# Mutating a nanobody against a carrier domain-containing protein

The target was a carrier domain-containing protein from Candidatus Kaiserbacteria bacterium.

Target sequence, possibly a single domain: MKSYDEIVSEVKELIALKFNFPLEEIQPSSNISTLAKDSIQLFELLLSFEQYYQMEAAYEDVVQMHTVEDVTKYLAKNKYGVTQ

Starting nanobody, numbered sequentially along its chain: QVQLQESGGGLVQAGGSLRLSCAASGSTSRILYMGWYRQAPGKEREFVAGILRSGIAAYADSVKGRFTISRDNAKNTVYLQMNSLKPEDTAVYYCAVGERSPYGTNGNVNKDPDYWGQGTQVTVSS

This is the structural model for those sequences.
């Protein structure tokens, strides 16, 4: 069972790894598309999330998620059944 | 185990089109990612296009606007429509598949697919 804070930490770590971006500069309010260099990085991040969390995100949900916090809340609700 | 069967390669003149197909068989329920890669002689294998079950796709810059990836989830088949072909597109094209990762690891955070096809030759003459 993962806590909300553990999910936040994992999301930041995946972003830092896939974007080659400093982990300490990523905040819950950070806009993910702004951190990416290109659409391939965004695609790779989405793939990594789906592989790591063993889930499929619907297109309609993906287009609504902009920040680290948005992704965290989505995972918390839809994968782990937890809230902040 | 997943087996991949590619088809559709061949010889075509510059400006022409080809459509590649790749059907996945075997234990296909965990397939998440399907993609196309290519390798020209003496070069490293490079990403061409990839697609998720949702239909979300990405392309290498060198093929954007000319190539279209699509998939039929019911048939576990991925396609690559290749238009406006250039001699620089000459390569062996490989179908590849990625499965969902085991819990608790970031082992699939790089782009290495789990299964690969045998490849199909595409040759674009000037």
């Amino acid at each position: 069972m993962k806590s909300y804070d553990e999910i936040v930490s994992e999301v930041k770590e995946l972003i830092a790894l896939k974007f080659n971006f400093p982990l300490e500069e990523i905040q819950p309010s950070s806009n993910i598309s702004t951190l990416a260099k290109d659409s391939i990085q965004l695609f790779e991040l989405l793939l990594s999330f789906e592989q790591y969390y063993q889930m499929e995100a619907a297109y309609e949900d993906v287009v609504q998620m902009h920040t680290v916090e948005d992704v965290t809340k989505y995972l918390a609700k839809n994968k782990y059944g937890v809230t902040q | 185990q997943v087996q991949l069967q590619e088809s559709g390669g061949g010889l075509v003149q510059a400006g022409g089109s080809l459509r590649l197909s790749c059907a996945a068989s075997g234990s296909t329920s965990r397939i998440l990612y399907m993609g196309w890669y290519r390798q020209a002689p003496g070069k490293e294998r490079e990403f061409v296009a990839g697609i998720l079950r949702s239909g979300i796709a990405a392309y290498a810059d060198s093929v954007k606007g000319r190539f279209t990836i699509s998939r039929d989830n019911a048939k576990n088949t991925v396609y690559l429509q290749m238009n406006s072909l250039k001699p620089e597109d000459t390569a062996v094209y490989y179908c590849a598949v990625g499965e969902r990762s085991p819990y608790g690891t970031n082992g699939n955070v790089n782009k290495d697919p789990d299964y690969w096809g045998q490849g199909t030759q595409v040759t674009v003459s000037s």

All structures and outcomes here come from computation, and no affinity was measured.

## Step 1: Ser101→Pro

Ser101→Pro, in the nanobody's CDR3 loop, improved predicted binding. Serine had made a backbone hydrogen bond with target Gln54, whereas proline rested against target Gln51. Proline's ring offers a small nonpolar surface and restricts the backbone, and either property may have outweighed the lost bond. This variant became the current lead.

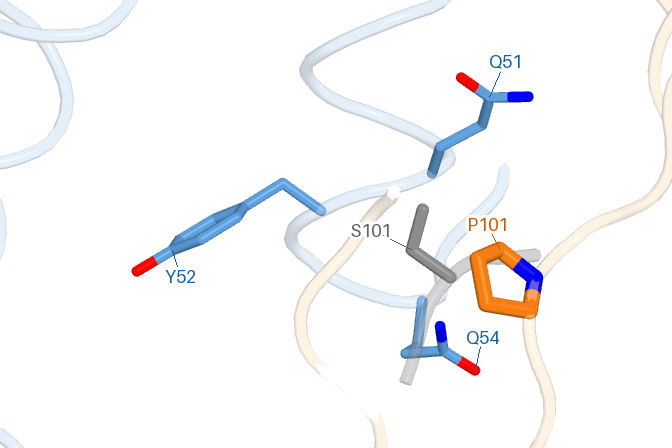
Ser101→Pro, with the old side chain in gray, the new one in orange, and target Gln51, Tyr52 and Gln54 in blue. Throughout, dashed lines are the polar contacts of just the one model drawn; the text follows the consensus of the predictions, so the two can differ.

## Step 2: Pro102→Asp

With Pro102→Asp at the next CDR3 position, predicted affinity fell sharply. Pro102 had only grazed target Gln54, and the variant could not be placed reliably on the target. So faint a contact does not explain the loss. The proline may have helped shape the loop, or a negative charge may have been unwelcome there. The lead kept Pro102.

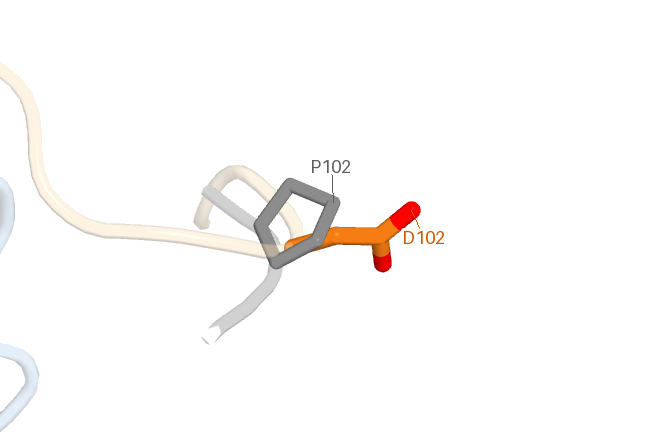
Pro102→Asp, with no target residue near enough to be drawn.

## Step 3: Pro102→Asp and Gly107→Val

Combining Pro102→Asp with Gly107→Val, also in CDR3, gave a design that ranked worse than the current lead. Asp102 found no stable partner, and nanobody Leu32 lost contact with target Glu56. However, where Gly107 had merely brushed target Gln51 and Tyr52, valine settled against target Leu14 and Tyr52.

The setback was smaller than with Asp102 alone, suggesting that valine's added hydrophobic contact partly compensated. Neither mutation was kept at this step.

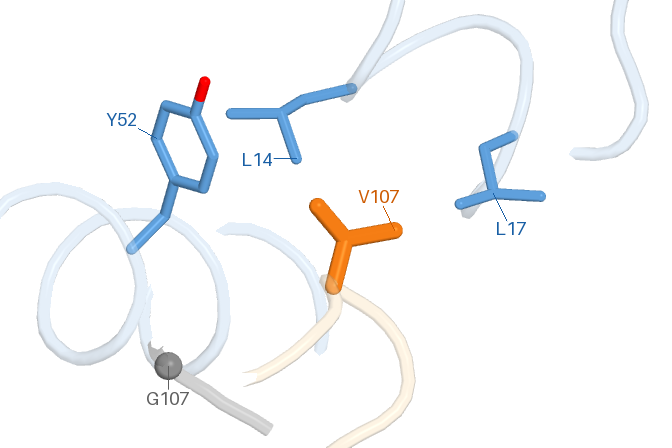
Gly107→Val beside target Leu14, Leu17 and Tyr52, with the old binder laid onto the new pose.

## Step 4: Ile51→Tyr and Gly107→Val

Ile51→Tyr in CDR2, paired with Gly107→Val, came out far behind in the prediction. Both original residues had lain at the margin of the interface, Ile51 near target Phe43 and Gly107 near target Gln51 and Tyr52. The variant gave no trustworthy pose, and this step alone could not show which mutation was responsible. The lead stayed as it was.

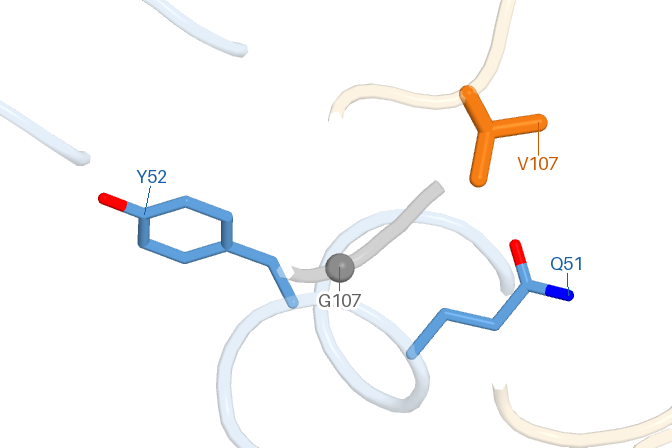
Gly107→Val near target Gln51 and Tyr52, with the variant laid onto the earlier design's pose.

## Step 5: Ile51→Tyr

On its own, Ile51→Tyr greatly reduced predicted binding. The pose was again uncertain, so the tyrosine was enough to produce a loss like that of step 4. Isoleucine had scarcely reached target Phe43, but this position in a nanobody commonly points into the fold. A bulky aromatic ring may therefore have disturbed the support beneath CDR2. Ile51 was retained.

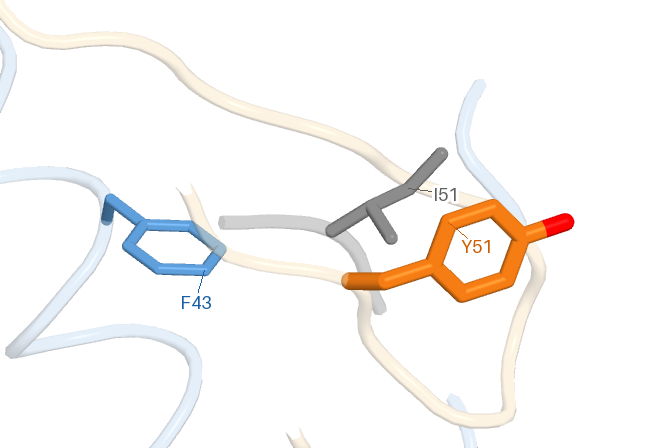
Ile51→Tyr beside target Phe43.

## Step 6: Gly50→Val

Gly50→Val, at the start of CDR2, ranked far worse than the current lead. Glycine had made only glancing contact with target Phe43, and the valine variant had no dependable placement. Glycine fits where other residues cannot, so a branched side chain may have crowded the target's ring or neighboring nanobody residues. The mutation was dropped.

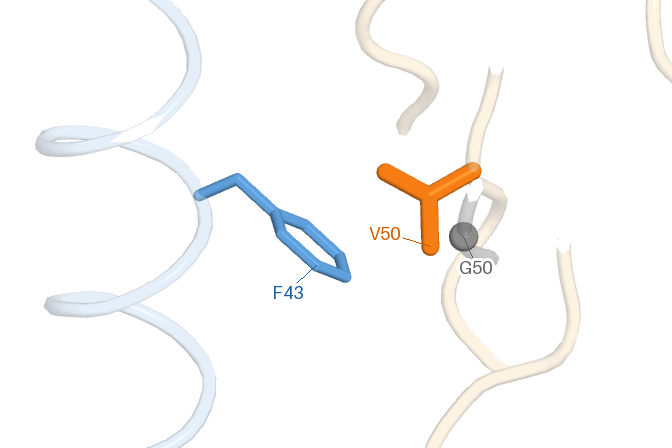
Gly50→Val beside target Phe43.

## Step 7: Ile56→Leu and Pro101→Arg

Predicted affinity fell steeply with Ile56→Leu in CDR2 and Pro101→Arg in CDR3. Ile56 had nestled into a hydrophobic patch formed by target Leu46, Tyr59 and Val62, while Pro101 had leaned on target Gln51. One mutation altered the shape of a nonpolar side chain, and the other replaced a compact ring with a long, charged chain. With no reliable pose and both made together, their effects could not be separated. Both were discarded.

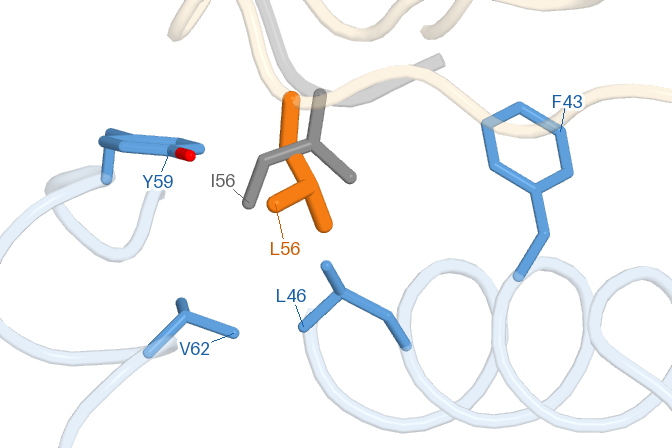
Ile56→Leu among target Phe43, Leu46, Tyr59 and Val62.

## Step 8: Ser54→Ile and Glu99→Asn

Ser54→Ile in CDR2 and Glu99→Asn in CDR3 were together expected to hurt binding badly. Ser54 had lain just within reach of target Ala57 and Tyr59, and Glu99 had formed a backbone hydrogen bond with target Gln51. No convincing complex emerged for the variant. Isoleucine may have been too bulky, or asparagine may have changed how CDR3 sat, but neither was tested alone. The lead did not change.

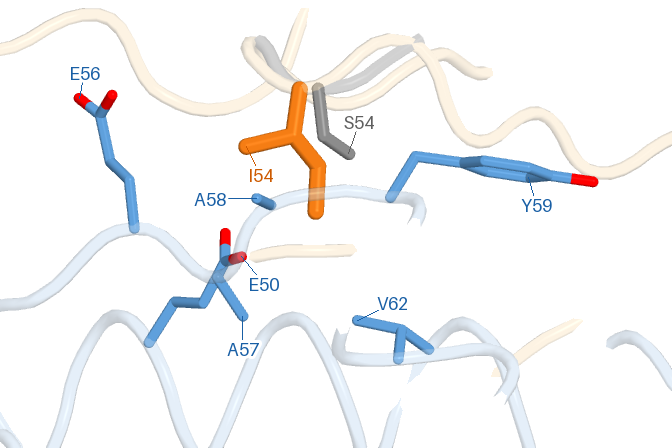
Ser54→Ile near target Glu56, Ala57, Ala58 and Tyr59, with the variant laid onto the earlier design's pose.

## Step 9: Ile56→Leu and Tyr103→Ser

Ile56→Leu, this time with Tyr103→Ser in CDR3, reduced predicted binding. Leucine still met target Leu46 but lost isoleucine's contacts with target Tyr59 and Val62. Nanobody position 103 only skimmed target Gln54 with either side chain.

The contacts point to Leu56 as the likelier cause, although Ser103 may have contributed. Leucine and isoleucine are the same size but branch at different carbons, which can matter on a closely fitted surface. Neither mutation was adopted.

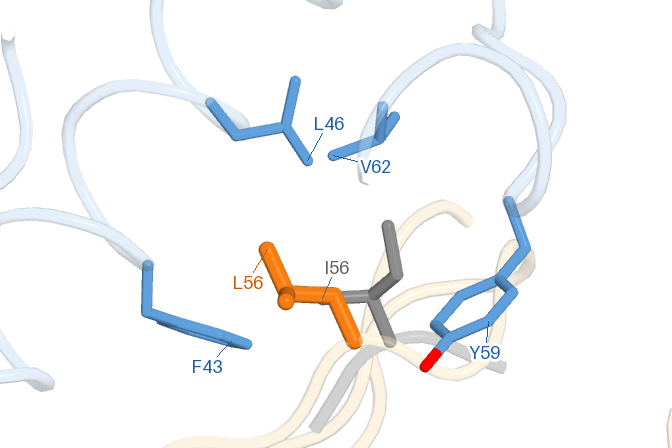
Ile56→Leu with target Phe43, Leu46, Tyr59 and Val62.

## Step 10: Leu32→Arg and Ile51→Arg

Leu32→Arg in CDR1 and Ile51→Arg in CDR2 left the design far behind in the prediction. In the current lead, Leu32 lay against target Glu50, Gln51 and Glu56, and Ile51 was marginally in touch with target Phe43. The nearby glutamates might seem to invite arginine, yet the variant found no credible pose. A charge at the probably inward-facing position 51 could have been costly, though the pairing leaves that unproven. The pair was set aside.

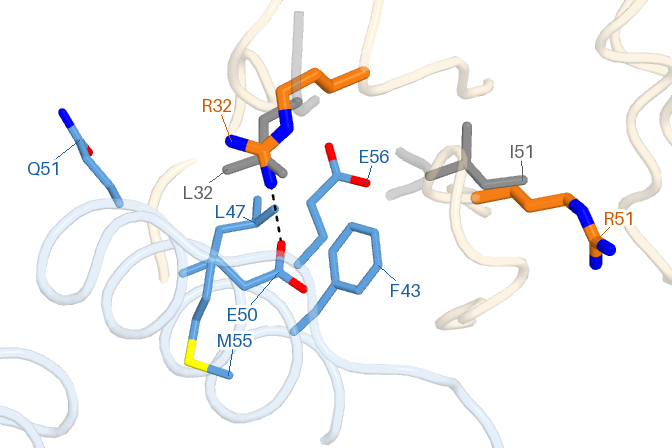
Leu32→Arg and Ile51→Arg with target Phe43, Leu47, Glu50, Gln51, Met55 and Glu56.

## Step 11: Leu52→Tyr and Pro102→Ile

The variant carrying Leu52→Tyr in CDR2 and Pro102→Ile in CDR3 ranked far worse. Leu52 had pressed against Phe43, Leu46 and Leu47 on the hydrophobic face of a target helix, while Pro102 had hardly met target Gln54. The new pose was too uncertain to interpret. Tyrosine may have been too large for that face, and losing Pro102 may have altered the loop, as suspected in step 2. The current lead stood.

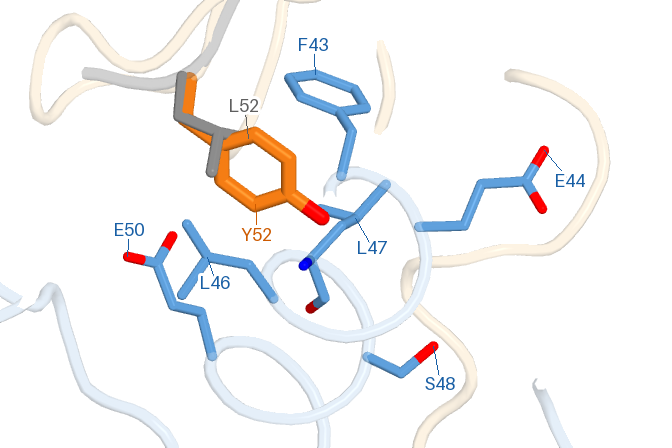
Leu52→Tyr near target Phe43, Leu46, Leu47 and Glu50, with the variant laid onto the earlier design's pose.

## Step 12: Leu32→Tyr

Leu32→Tyr alone lowered predicted affinity. Leucine had sat against target Glu50, Gln51 and Glu56, and the tyrosine variant could not be positioned with confidence. Even these polar residues have nonpolar stretches that a leucine can cover, and a larger, rigid ring may have fitted them less well. Leu32 stayed.

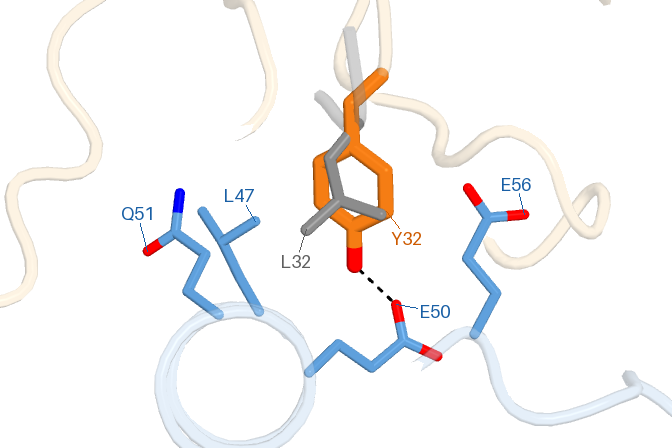
Leu32→Tyr beside target Leu47, Glu50, Gln51 and Glu56.

## Step 13: Pro101→Thr and Gly107→Val

With Pro101→Thr and Gly107→Val together in CDR3, predicted affinity rose sharply. Proline had simply rested on target Gln51, whereas threonine engaged it through both backbone and side-chain hydrogen bonding. Val107 replaced glycine's faint contacts with packing against target Leu47 and Ser48 and backbone hydrogen bonds to target Lys18 and Ser48.

The pose also shifted. Nanobody Leu52 reached target Glu50, nanobody Arg100 hydrogen-bonded to that residue's backbone, and nanobody Thr105 met target Leu14. Meanwhile, nanobody Leu32 drew away from target Glu50, Gln51 and Glu56.

Val107 had different partners here than in step 3, so its effect probably depended on the rest of the loop. The gain belongs to the pair, and both mutations entered the current lead.

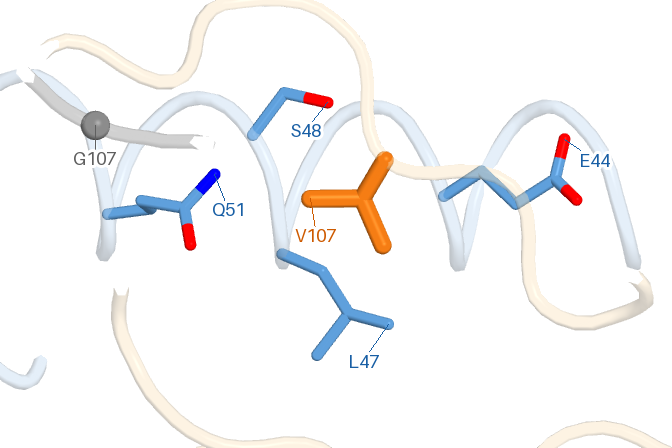
Gly107→Val beside target Glu44, Leu47, Ser48 and Gln51, with the old binder laid onto the new pose.

## Step 14: Tyr33→Phe and Leu52→Val

Tyr33→Phe in CDR1 and Leu52→Val in CDR2 came out ahead in the prediction. Phe33 preserved the contact with target Leu47, and Val52 held on to target Phe43 and Leu46 while giving up target Leu47 and Glu50. Elsewhere, nanobody Leu32 and Val107 gained contact with target Gln51, and nanobody Ser54 with target Ala58.

Both mutations trimmed a side chain, one by a hydroxyl and the other by a carbon. That may have let the surrounding loops sit closer to the target, though neither mutation can be credited alone. Both were carried forward.

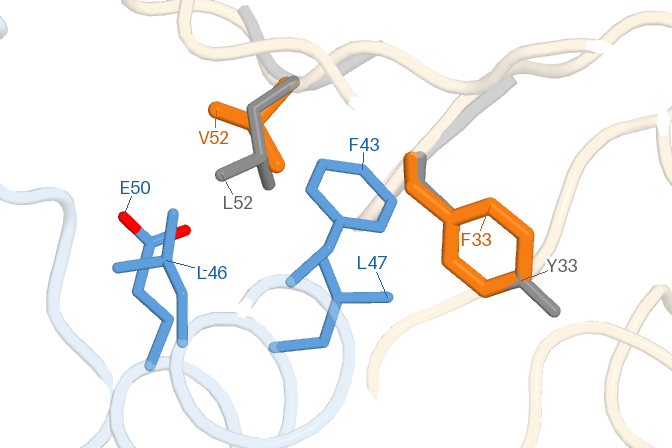
Leu52→Val and Tyr33→Phe with target Phe43, Leu46, Leu47 and Glu50.

## Step 15: Val107→Tyr

Val107→Tyr left predicted binding essentially unchanged. Tyrosine kept the backbone hydrogen bonds to target Lys18 and Ser48 and the contact with target Leu47, but no longer packed against target Ser48 or Gln51. Nanobody Phe33 gained target Phe43, while nanobody Leu32 lost target Gln51. The preserved backbone bonds may explain why such different side chains fared alike. The lead retained valine.

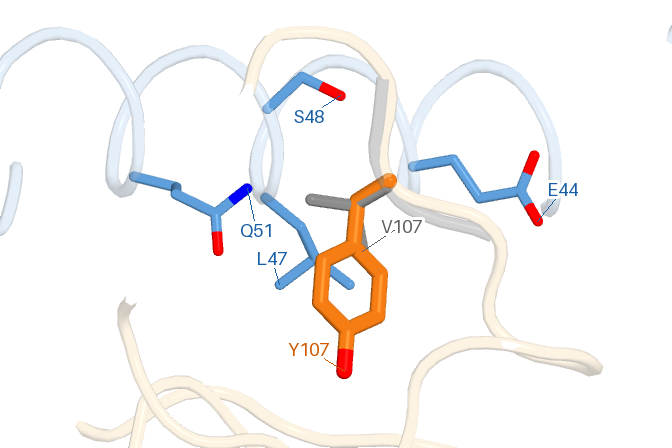
Val107→Tyr beside target Glu44, Leu47, Ser48 and Gln51.

## Step 16: Thr101→Tyr and Val109→Arg

Thr101→Tyr and Val109→Arg, both in CDR3, strongly reduced predicted binding. Tyr101 made backbone hydrogen bonds with target Gln51 and Gln54 but lacked threonine's side-chain bond. Val109 had lain against target Phe43 and Glu44, with a backbone hydrogen bond to the latter. Arg109 instead made only a backbone hydrogen bond to target Lys18.

Nanobody Tyr103 gained contact with target Gln54, but nanobody Thr105 lost target Leu14 and Tyr52, and nanobody Leu32 lost target Gln51. One or both larger residues seem to have displaced the loop, and neither was kept.

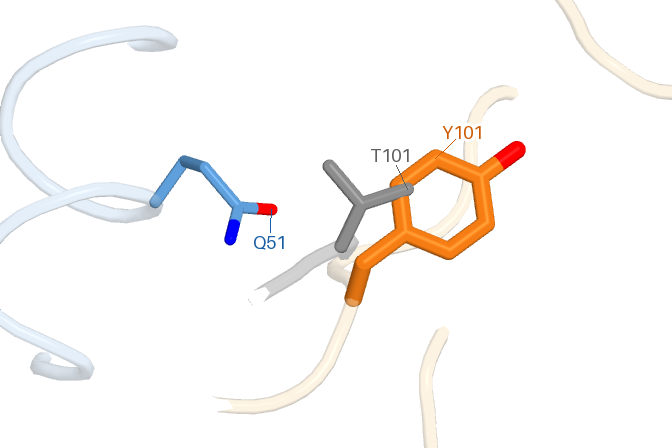
Thr101→Tyr beside target Gln51.

## The final design and what the target wants

The best design was the lead from step 14, which ranked far better than the starting nanobody. It differed from the start by Tyr33→Phe, Leu52→Val, Ser101→Thr and Gly107→Val. Its interface was predicted with confidence, although whether it really binds is unknown.

Final sequence: QVQLQESGGGLVQAGGSLRLSCAASGSTSRILFMGWYRQAPGKEREFVAGIVRSGIAAYADSVKGRFTISRDNAKNTVYLQMNSLKPEDTAVYYCAVGERTPYGTNVNVNKDPDYWGQGTQVTVSS

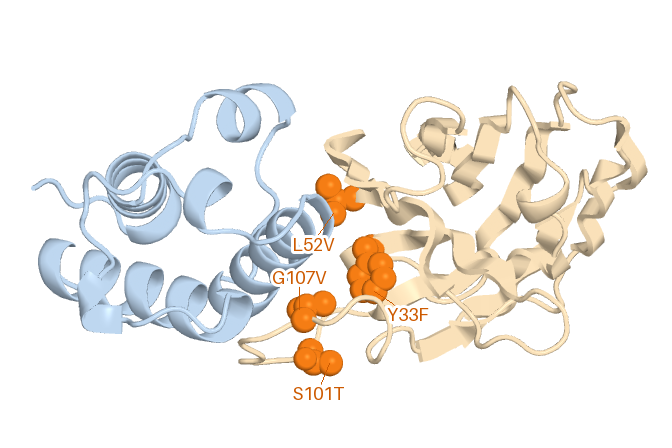
The whole final complex, with the target in pale blue, the nanobody in pale orange and the side chains that differ from the start as orange spheres.

The predictions favored closely fitted nonpolar side chains over the target's hydrophobic helical surface. Nanobody Leu32 and Phe33 covered target Leu47, and nanobody Val52 and Ala58 covered target Phe43. Nanobody Ile56 spanned target Leu46, Tyr59 and Val62, while framework Phe47 met target Ile40.

In CDR3, they favored compact residues and hydrogen bonding: Thr101 for target Gln51, Thr105 against target Leu14 and Tyr52, Asn106 for target Lys18, and Val109 against target Phe43 and Glu44. Nanobody position 107 accepted valine or tyrosine, each with backbone bonds to target Lys18 and Ser48. Nanobody Arg53 and Arg100 formed salt bridges with target Glu56, and framework Lys64 hydrogen-bonded to target Ser39, though these basic residues were never varied.

The predictions also favored keeping nanobody Gly50, Ile51 and Pro102, despite their slight contact with the target. The clearest mutations to avoid were Gly50→Val, Ile51→Tyr, Pro102→Asp and, less severely, Leu32→Tyr. Leucine at nanobody position 56 and bulky replacements at 52, 54, 101 or 109 were disfavored too, but only on the evidence of paired mutations.